Client: The target is a putative restriction endonuclease domain-containing protein.

Target sequence: MTTHNIAAAPSVTLEEYAALPKHPRHELVKGVLVELMVASEEHEHTGSLVNWRLSEHVFPNRLGRVYTSNRGYVTGPDSPVTSRMPDISFVSTERLARSDLAGMLYDGAPDLAVEILSDSNTPAEIAQKIEEYINAGSRAVWVIDIDARTLTVHAAGASPLVLTDADAVGGGDYLPGFACAVADMLPETG

Starting minibinder: SKEEAVRQFAANLDAYVAFSDARLRKHLSRLSPERLDALEQAVRESDLPPADKERLLRVIEEAR

Structure prediction before any mutation:
């Protein structure tokens, strides 16, 4: 008995993803390549501010490493594979002991993932990323909305904590000793 | 089904809280009346703080 199968696009494997040219940049979402959009000037500037404030605390205290948007994390290693590229991330010294897949990919989640919202993001997309990071072991996910001038902290088992540019964000257990005015990680007004 | 839509929205409400009203209005303007009703129900039934519920319900009503 012969069945006639409908051809389906195969899921992209982790090995295939790791072998792709570095540009254009993609995430891998349940085996499907998703091209990353070019960031706006304001998005890039905000990323630089976040990187600066994290790095000026992390590096002198030898807490780990801070990465920008080209660091990939295999948050869903079972087929169909998911790998994400957060805007900014922090990986503790403890987690850095893990092996990287293909040099640019981390096998697991960062201690902290930072997502800076763009006009193309939807709440469902961001919810999925938060869930993926936390389930893969992130201690916190920060979501920054430049327009609202907010930083929202997401962590397992906790309600989201919305912080405005009048507030400071602390590092909890994942960034010992860290505290920063939210306003210092947002573009200046005026 | 409506029940499935309510469950999907309920799972996403924490992310909704992170979005500005302007970003929410853009997203909500693309939803059918039935999906807006499901989102409203998810918000009303949620454990979100009262201020967050009031804000989201206002933005939903404005999108109708």

Consultant: All the structures and binding effects we discuss are computed, not measured.

Client: The first trial is Y16W+S20Y+R23H. Binder Y16 rests on target P123, while S20 touches target A148 and hydrogen-bonds through its backbone to D145. Binder R23 lies against target L117, hydrogen-bonds to the S118 backbone, and forms salt bridges with D119, D145 and D147. What happens?

Consultant: The modelled interaction gets far weaker, so the starting design stays the parent, meaning the best design so far. The variant has no reliable placement. Histidine is shorter than arginine and mostly neutral, so it probably serves the target's aspartates poorly, but either bulky aromatic substitution could also contribute.

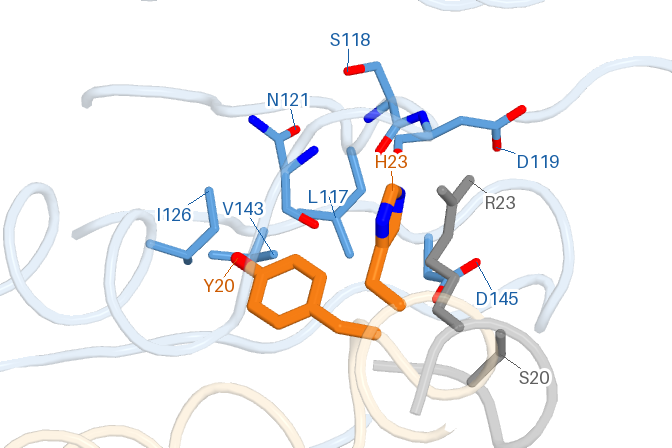
R23H and S20Y laid onto the parent's pose near target L117, D119 and D145, with old side chains gray, new ones orange and target residues blue. Dashes in these pictures mark polar contacts in a single prediction; the description keeps to bonds found in a majority of the models.

Client: What about Y16E+F19M+L24V? Binder Y16 sits on target P123, L24 grazes it, and F19 nestles among target L117, N121, T122, P123 and I126.

Consultant: This leaves the modelled interaction much weaker, and the parent stays. No dependable binding arrangement emerges. Replacing aromatic rings with a charge and a flexible chain may undo the packing around target P123, though the substitutions cannot be judged separately here.

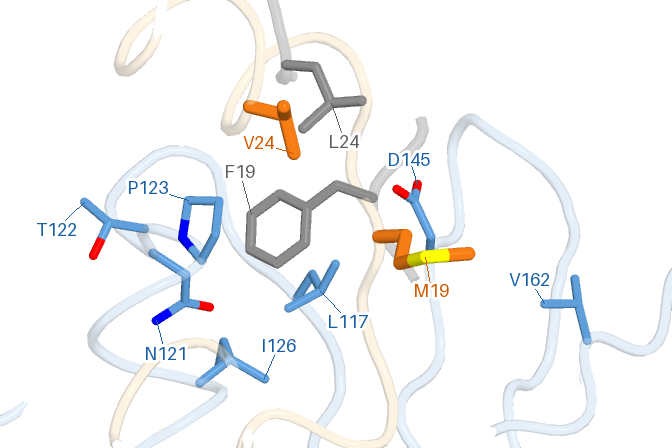
F19M and L24V overlaid on the parent's pose, beside target L117, P123 and I126.

Client: Next is A22P+K26R+K53R. Binder K26 only brushes target D119, and binder A22 and K53 make no lasting contact.

Consultant: The modelled interaction is far weaker, and none of these is kept. The binder's position becomes uncertain, and the old contacts do not explain the loss. One possibility is that proline alters the backbone of the binder's second helix, right beside R23.

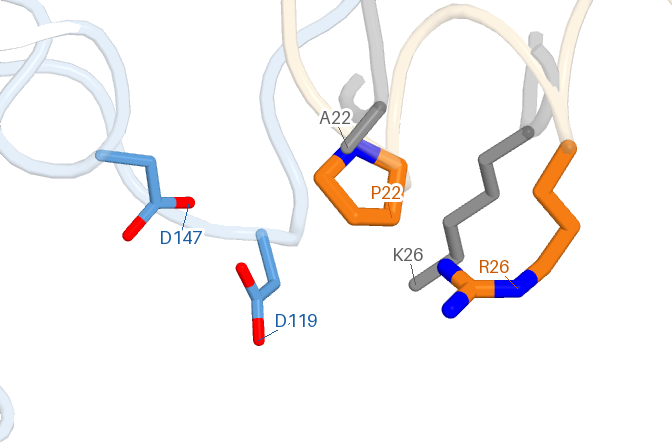
K26R and A22P laid onto the parent's pose, with target D119 and D147.

Client: How does A11P+A18S fare? Binder A11 has no consistent partner, and A18 lies against V143 and T152 on the target's strands.

Consultant: The modelled interaction gets stronger, making this the new parent. Binder P11 lightly touches target A127, while S18 stays against target V143 and hydrogen-bonds to H154. Serine adds a hydroxyl with little bulk, which plausibly suits a close contact beside a histidine. The proline may share the credit.

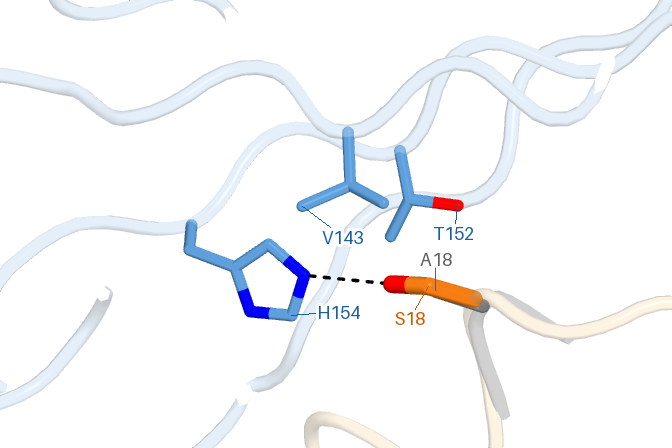
A18S with target V143, T152 and H154.

Client: And N12Q alone? In this parent, binder N12 meets A124 and A127 on a target helix.

Consultant: That strengthens the modelled interaction, and Q12 is carried forward. It touches the same alanines, while binder S20 loses a side-chain hydrogen bond to target D145. The contacts offer no clear explanation, although glutamine's extra methylene may fit better against those small nonpolar side chains.

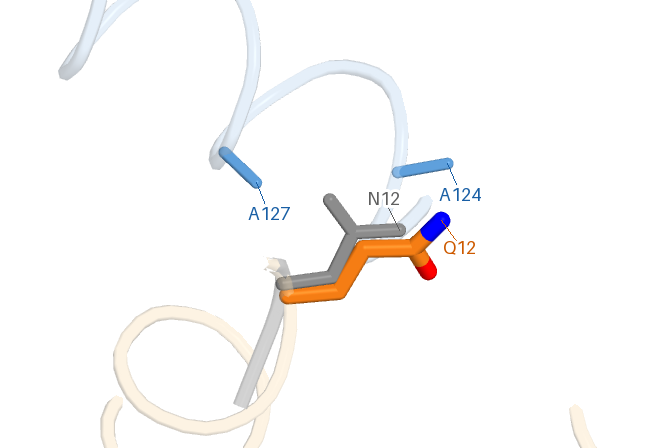
N12Q beside target A124 and A127.

Client: Now F19M appears alone, replacing the binder ring that contacts target L117, N121, T122, P123 and I126.

Consultant: The result is a far weaker modelled interaction, so F19 stays. The binder adopts a different pose, with M19 against target A179. Methionine is also hydrophobic, so the original site seems to need more than that, probably the broad, rigid shape of the ring.

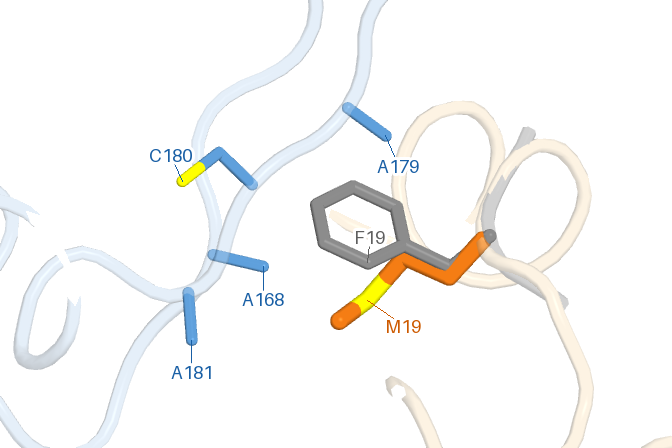
F19M with the old binder laid onto the new pose, near target A168, A179, C180 and A181.

Client: What comes of D14I+S20E? Binder D14 leans on target P160. Binder S20 touches target A148 and has its backbone hydrogen bond to D145.

Consultant: Together they weaken the modelled interaction greatly, and the parent is unchanged. There is no trustworthy pose to inspect. Glutamate would bring negative charge near target D145 and D147, so repulsion is a reasonable guess, but the isoleucine's part is unknown.

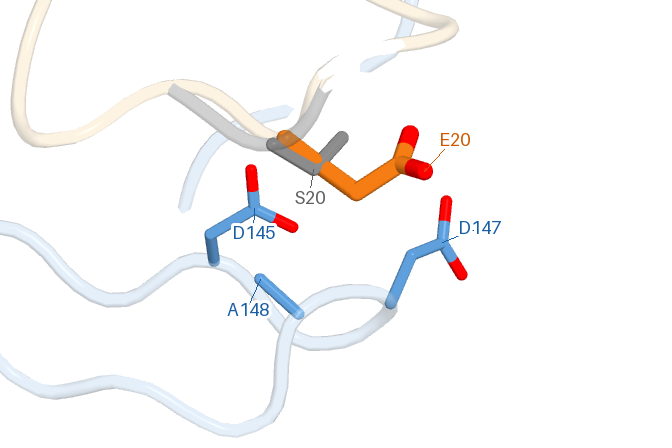
S20E near target D145, D147 and A148.

Client: Take F19L+S20H. These binder loop residues contact, respectively, the target patch around L117, P123 and I126, and target D145 and A148.

Consultant: The modelled interaction becomes much weaker, and the parent keeps its loop. The variant cannot be placed with confidence. Leucine, like methionine, may fail to fill the space the ring occupies, and histidine may crowd the backbone's approach to target D145.

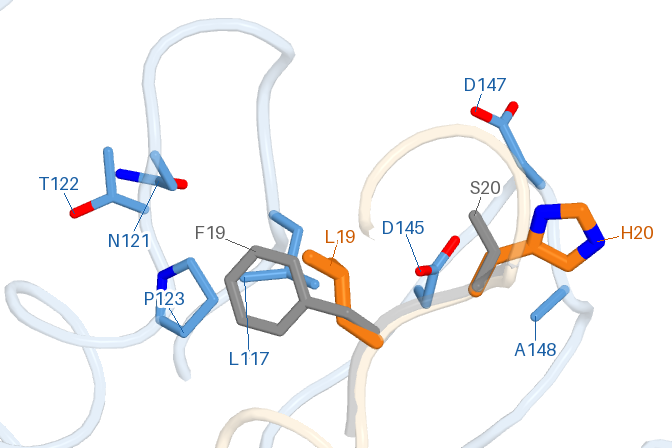
F19L and S20H overlaid on the parent's pose, near target L117, P123, D145 and A148.

Client: What about Q12R+V17T? Binder Q12 rests on target A124 and A127, and V17 just reaches target V162.

Consultant: Far weaker in the model, so both are dropped. The predictions give no convincing complex. Arginine may be too long or too charged for the alanine surface, or threonine may unsettle the binder's first helix. This trial cannot distinguish the two.

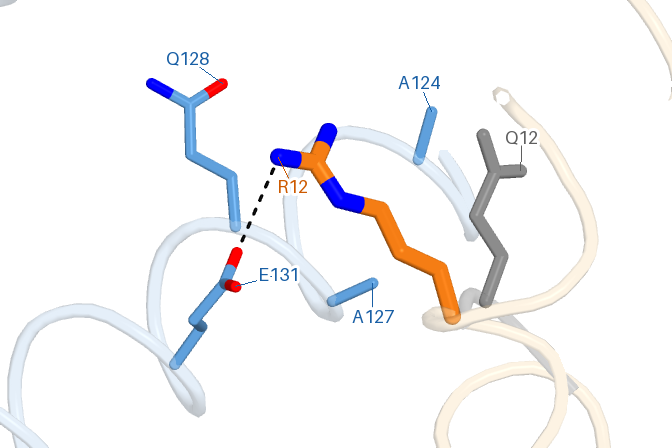
Q12R with target A124, A127, Q128 and E131.

Client: Then R23L by itself. The binder's arginine touches target L117, bonds to the S118 backbone, and pairs with D119, D145 and D147.

Consultant: The modelled interaction gets weaker, and R23 is retained. Leucine still touches target L117, but the salt bridges and the bond to S118 disappear. Binder S20 regains its side-chain bond to target D145 without making up the difference. This suggests that arginine's charged, hydrogen-bonding tip adds something nonpolar packing cannot supply.

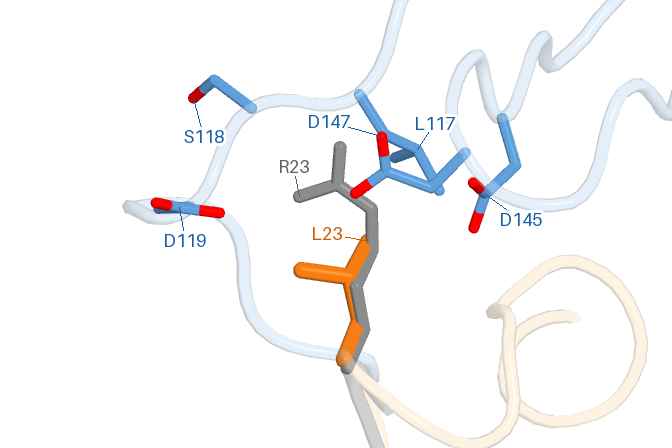
R23L among target L117, S118, D119, D145 and D147.

Client: What does Q12G do, where the binder's glutamine lies against target A124 and A127?

Consultant: It weakens the modelled interaction, so the parent keeps Q12. Glycine only skims target A127, and binder A15 loses contact with target P123. Elsewhere, binder S20 gains a hydrogen bond to target D145, and binder P49 meets target S159. Glycine probably gives up useful packing, and its flexibility may also loosen the helix.

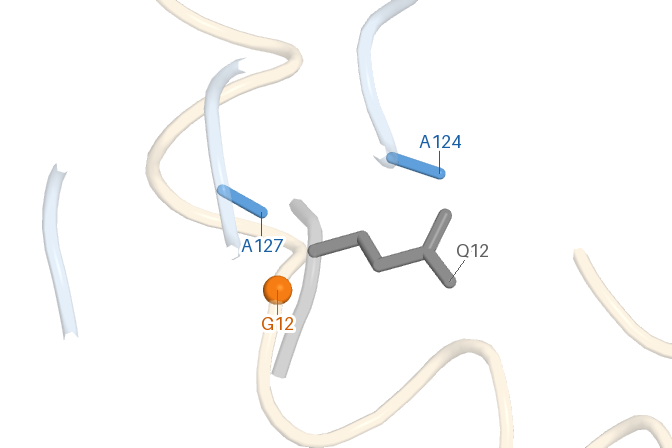
Q12G beside target A124 and A127.

Client: Next is D14E+K26H. Binder D14 sits against target P160, and K26 has a glancing contact with target D119.

Consultant: A much weaker modelled interaction follows, and neither is adopted. No well-defined pose is found. The parent's contacts do not account for so large an effect, especially as glutamate preserves aspartate's charge, and either substitution could be responsible.

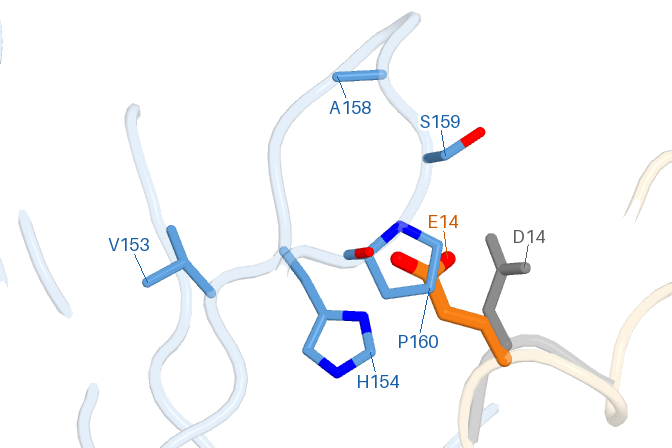
D14E laid onto the parent's pose, near target H154, S159 and P160.

Client: How about Q8E+D14P+H27W? Binder Q8 has no regular contact, D14 touches target P160, and H27 touches target P123.

Consultant: Here the modelled interaction gets stronger, and all three enter the parent. Binder W27 spans target T122 and P123, P14 stays against target P160, and E8 still lacks a steady partner. Binder L48 and P49 gain contacts with target P160 and S159 respectively, while binder A15 loses target P123. Tryptophan's larger ring may cover the target better, and proline may suit nonpolar P160 better than a charged aspartate does. Neither effect is isolated.

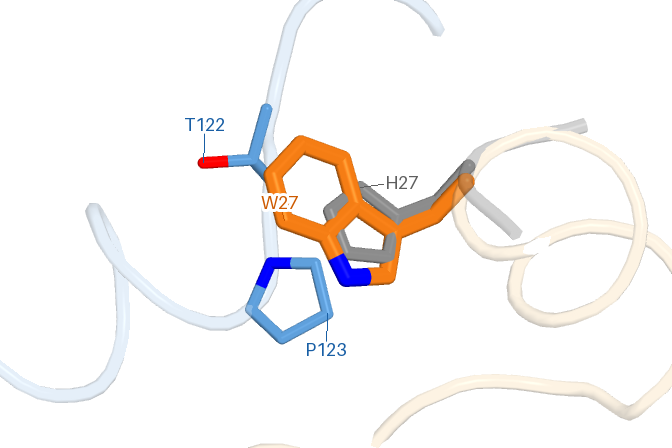
H27W against target T122 and P123.

Client: And Y16M+S32T? Binder Y16 lies on target P123, while S32 is in a binder loop with no persistent target contact.

Consultant: The modelled interaction is about the same, so the parent stands. Binder M16 still covers target P123, and T32 remains unengaged. Binder Q12 gains a hydrogen bond to the backbone of target A124, while binder L48 loses target P160. Position 16 appears to accept a nonpolar chain in place of a ring, unlike position 19.

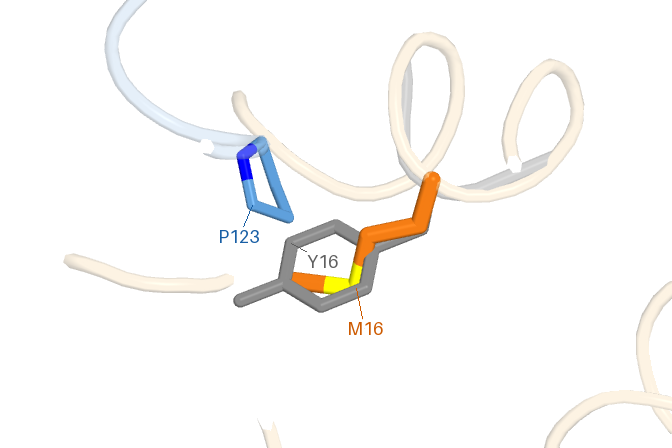
Y16M next to target P123.

Client: What happens with L24F+L48H? Binder L24 grazes target P123, and L48 rests on target P160.

Consultant: They make the modelled interaction far weaker, and both leucines stay. The binding arrangement is left unresolved. Phenylalanine might crowd the packing near target P123, or histidine might be too polar for the contact with P160, but the cause is uncertain.

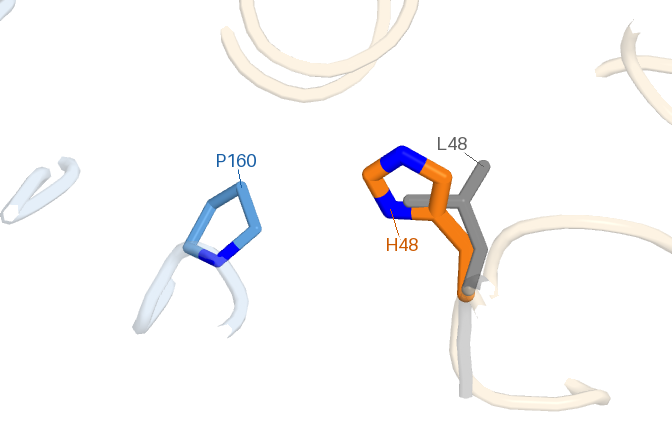
L48H beside target P160.

Client: Which design comes out best overall?

Consultant: The one carrying Q8E+A11P+N12Q+D14P+A18S+H27W. Its modelled interaction is far stronger than the starting design's, and its interface is predicted with confidence.

Final sequence: SKEEAVREFAPQLPAYVSFSDARLRKWLSRLSPERLDALEQAVRESDLPPADKERLLRVIEEAR

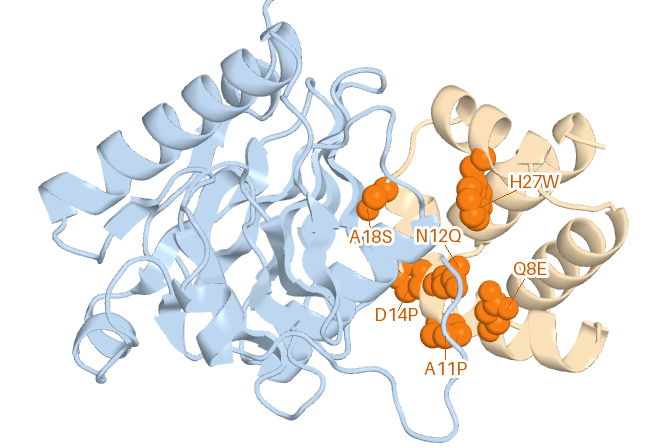
The whole final complex, with the target pale blue, the binder pale orange and side chains that differ from the start as orange spheres.

Client: So what does this target want from a binder?

Consultant: The predictions favor phenylalanine at binder position 19, against target L117, P123 and I126, and arginine at 23, facing target D119, D145 and D147. At binder position 12 they prefer glutamine to asparagine or glycine for covering target A124 and A127. Each of these preferences is supported by a substitution made alone.

The others rest on combined changes. The predictions favor small serines at binder positions 18 and 20, hydrogen-bonding to target H154 and D145 respectively. They also favor nonpolar surface over the target's prolines: binder W27 and either tyrosine or methionine at 16 over P123, and binder P14, V17 and L48 around P160.

They argue against methionine at binder position 19, leucine at 23 and glycine at 12. More tentatively, they discourage bulky or acidic residues at 20, proline at 22 and histidine at 48, each of which appears only alongside other substitutions.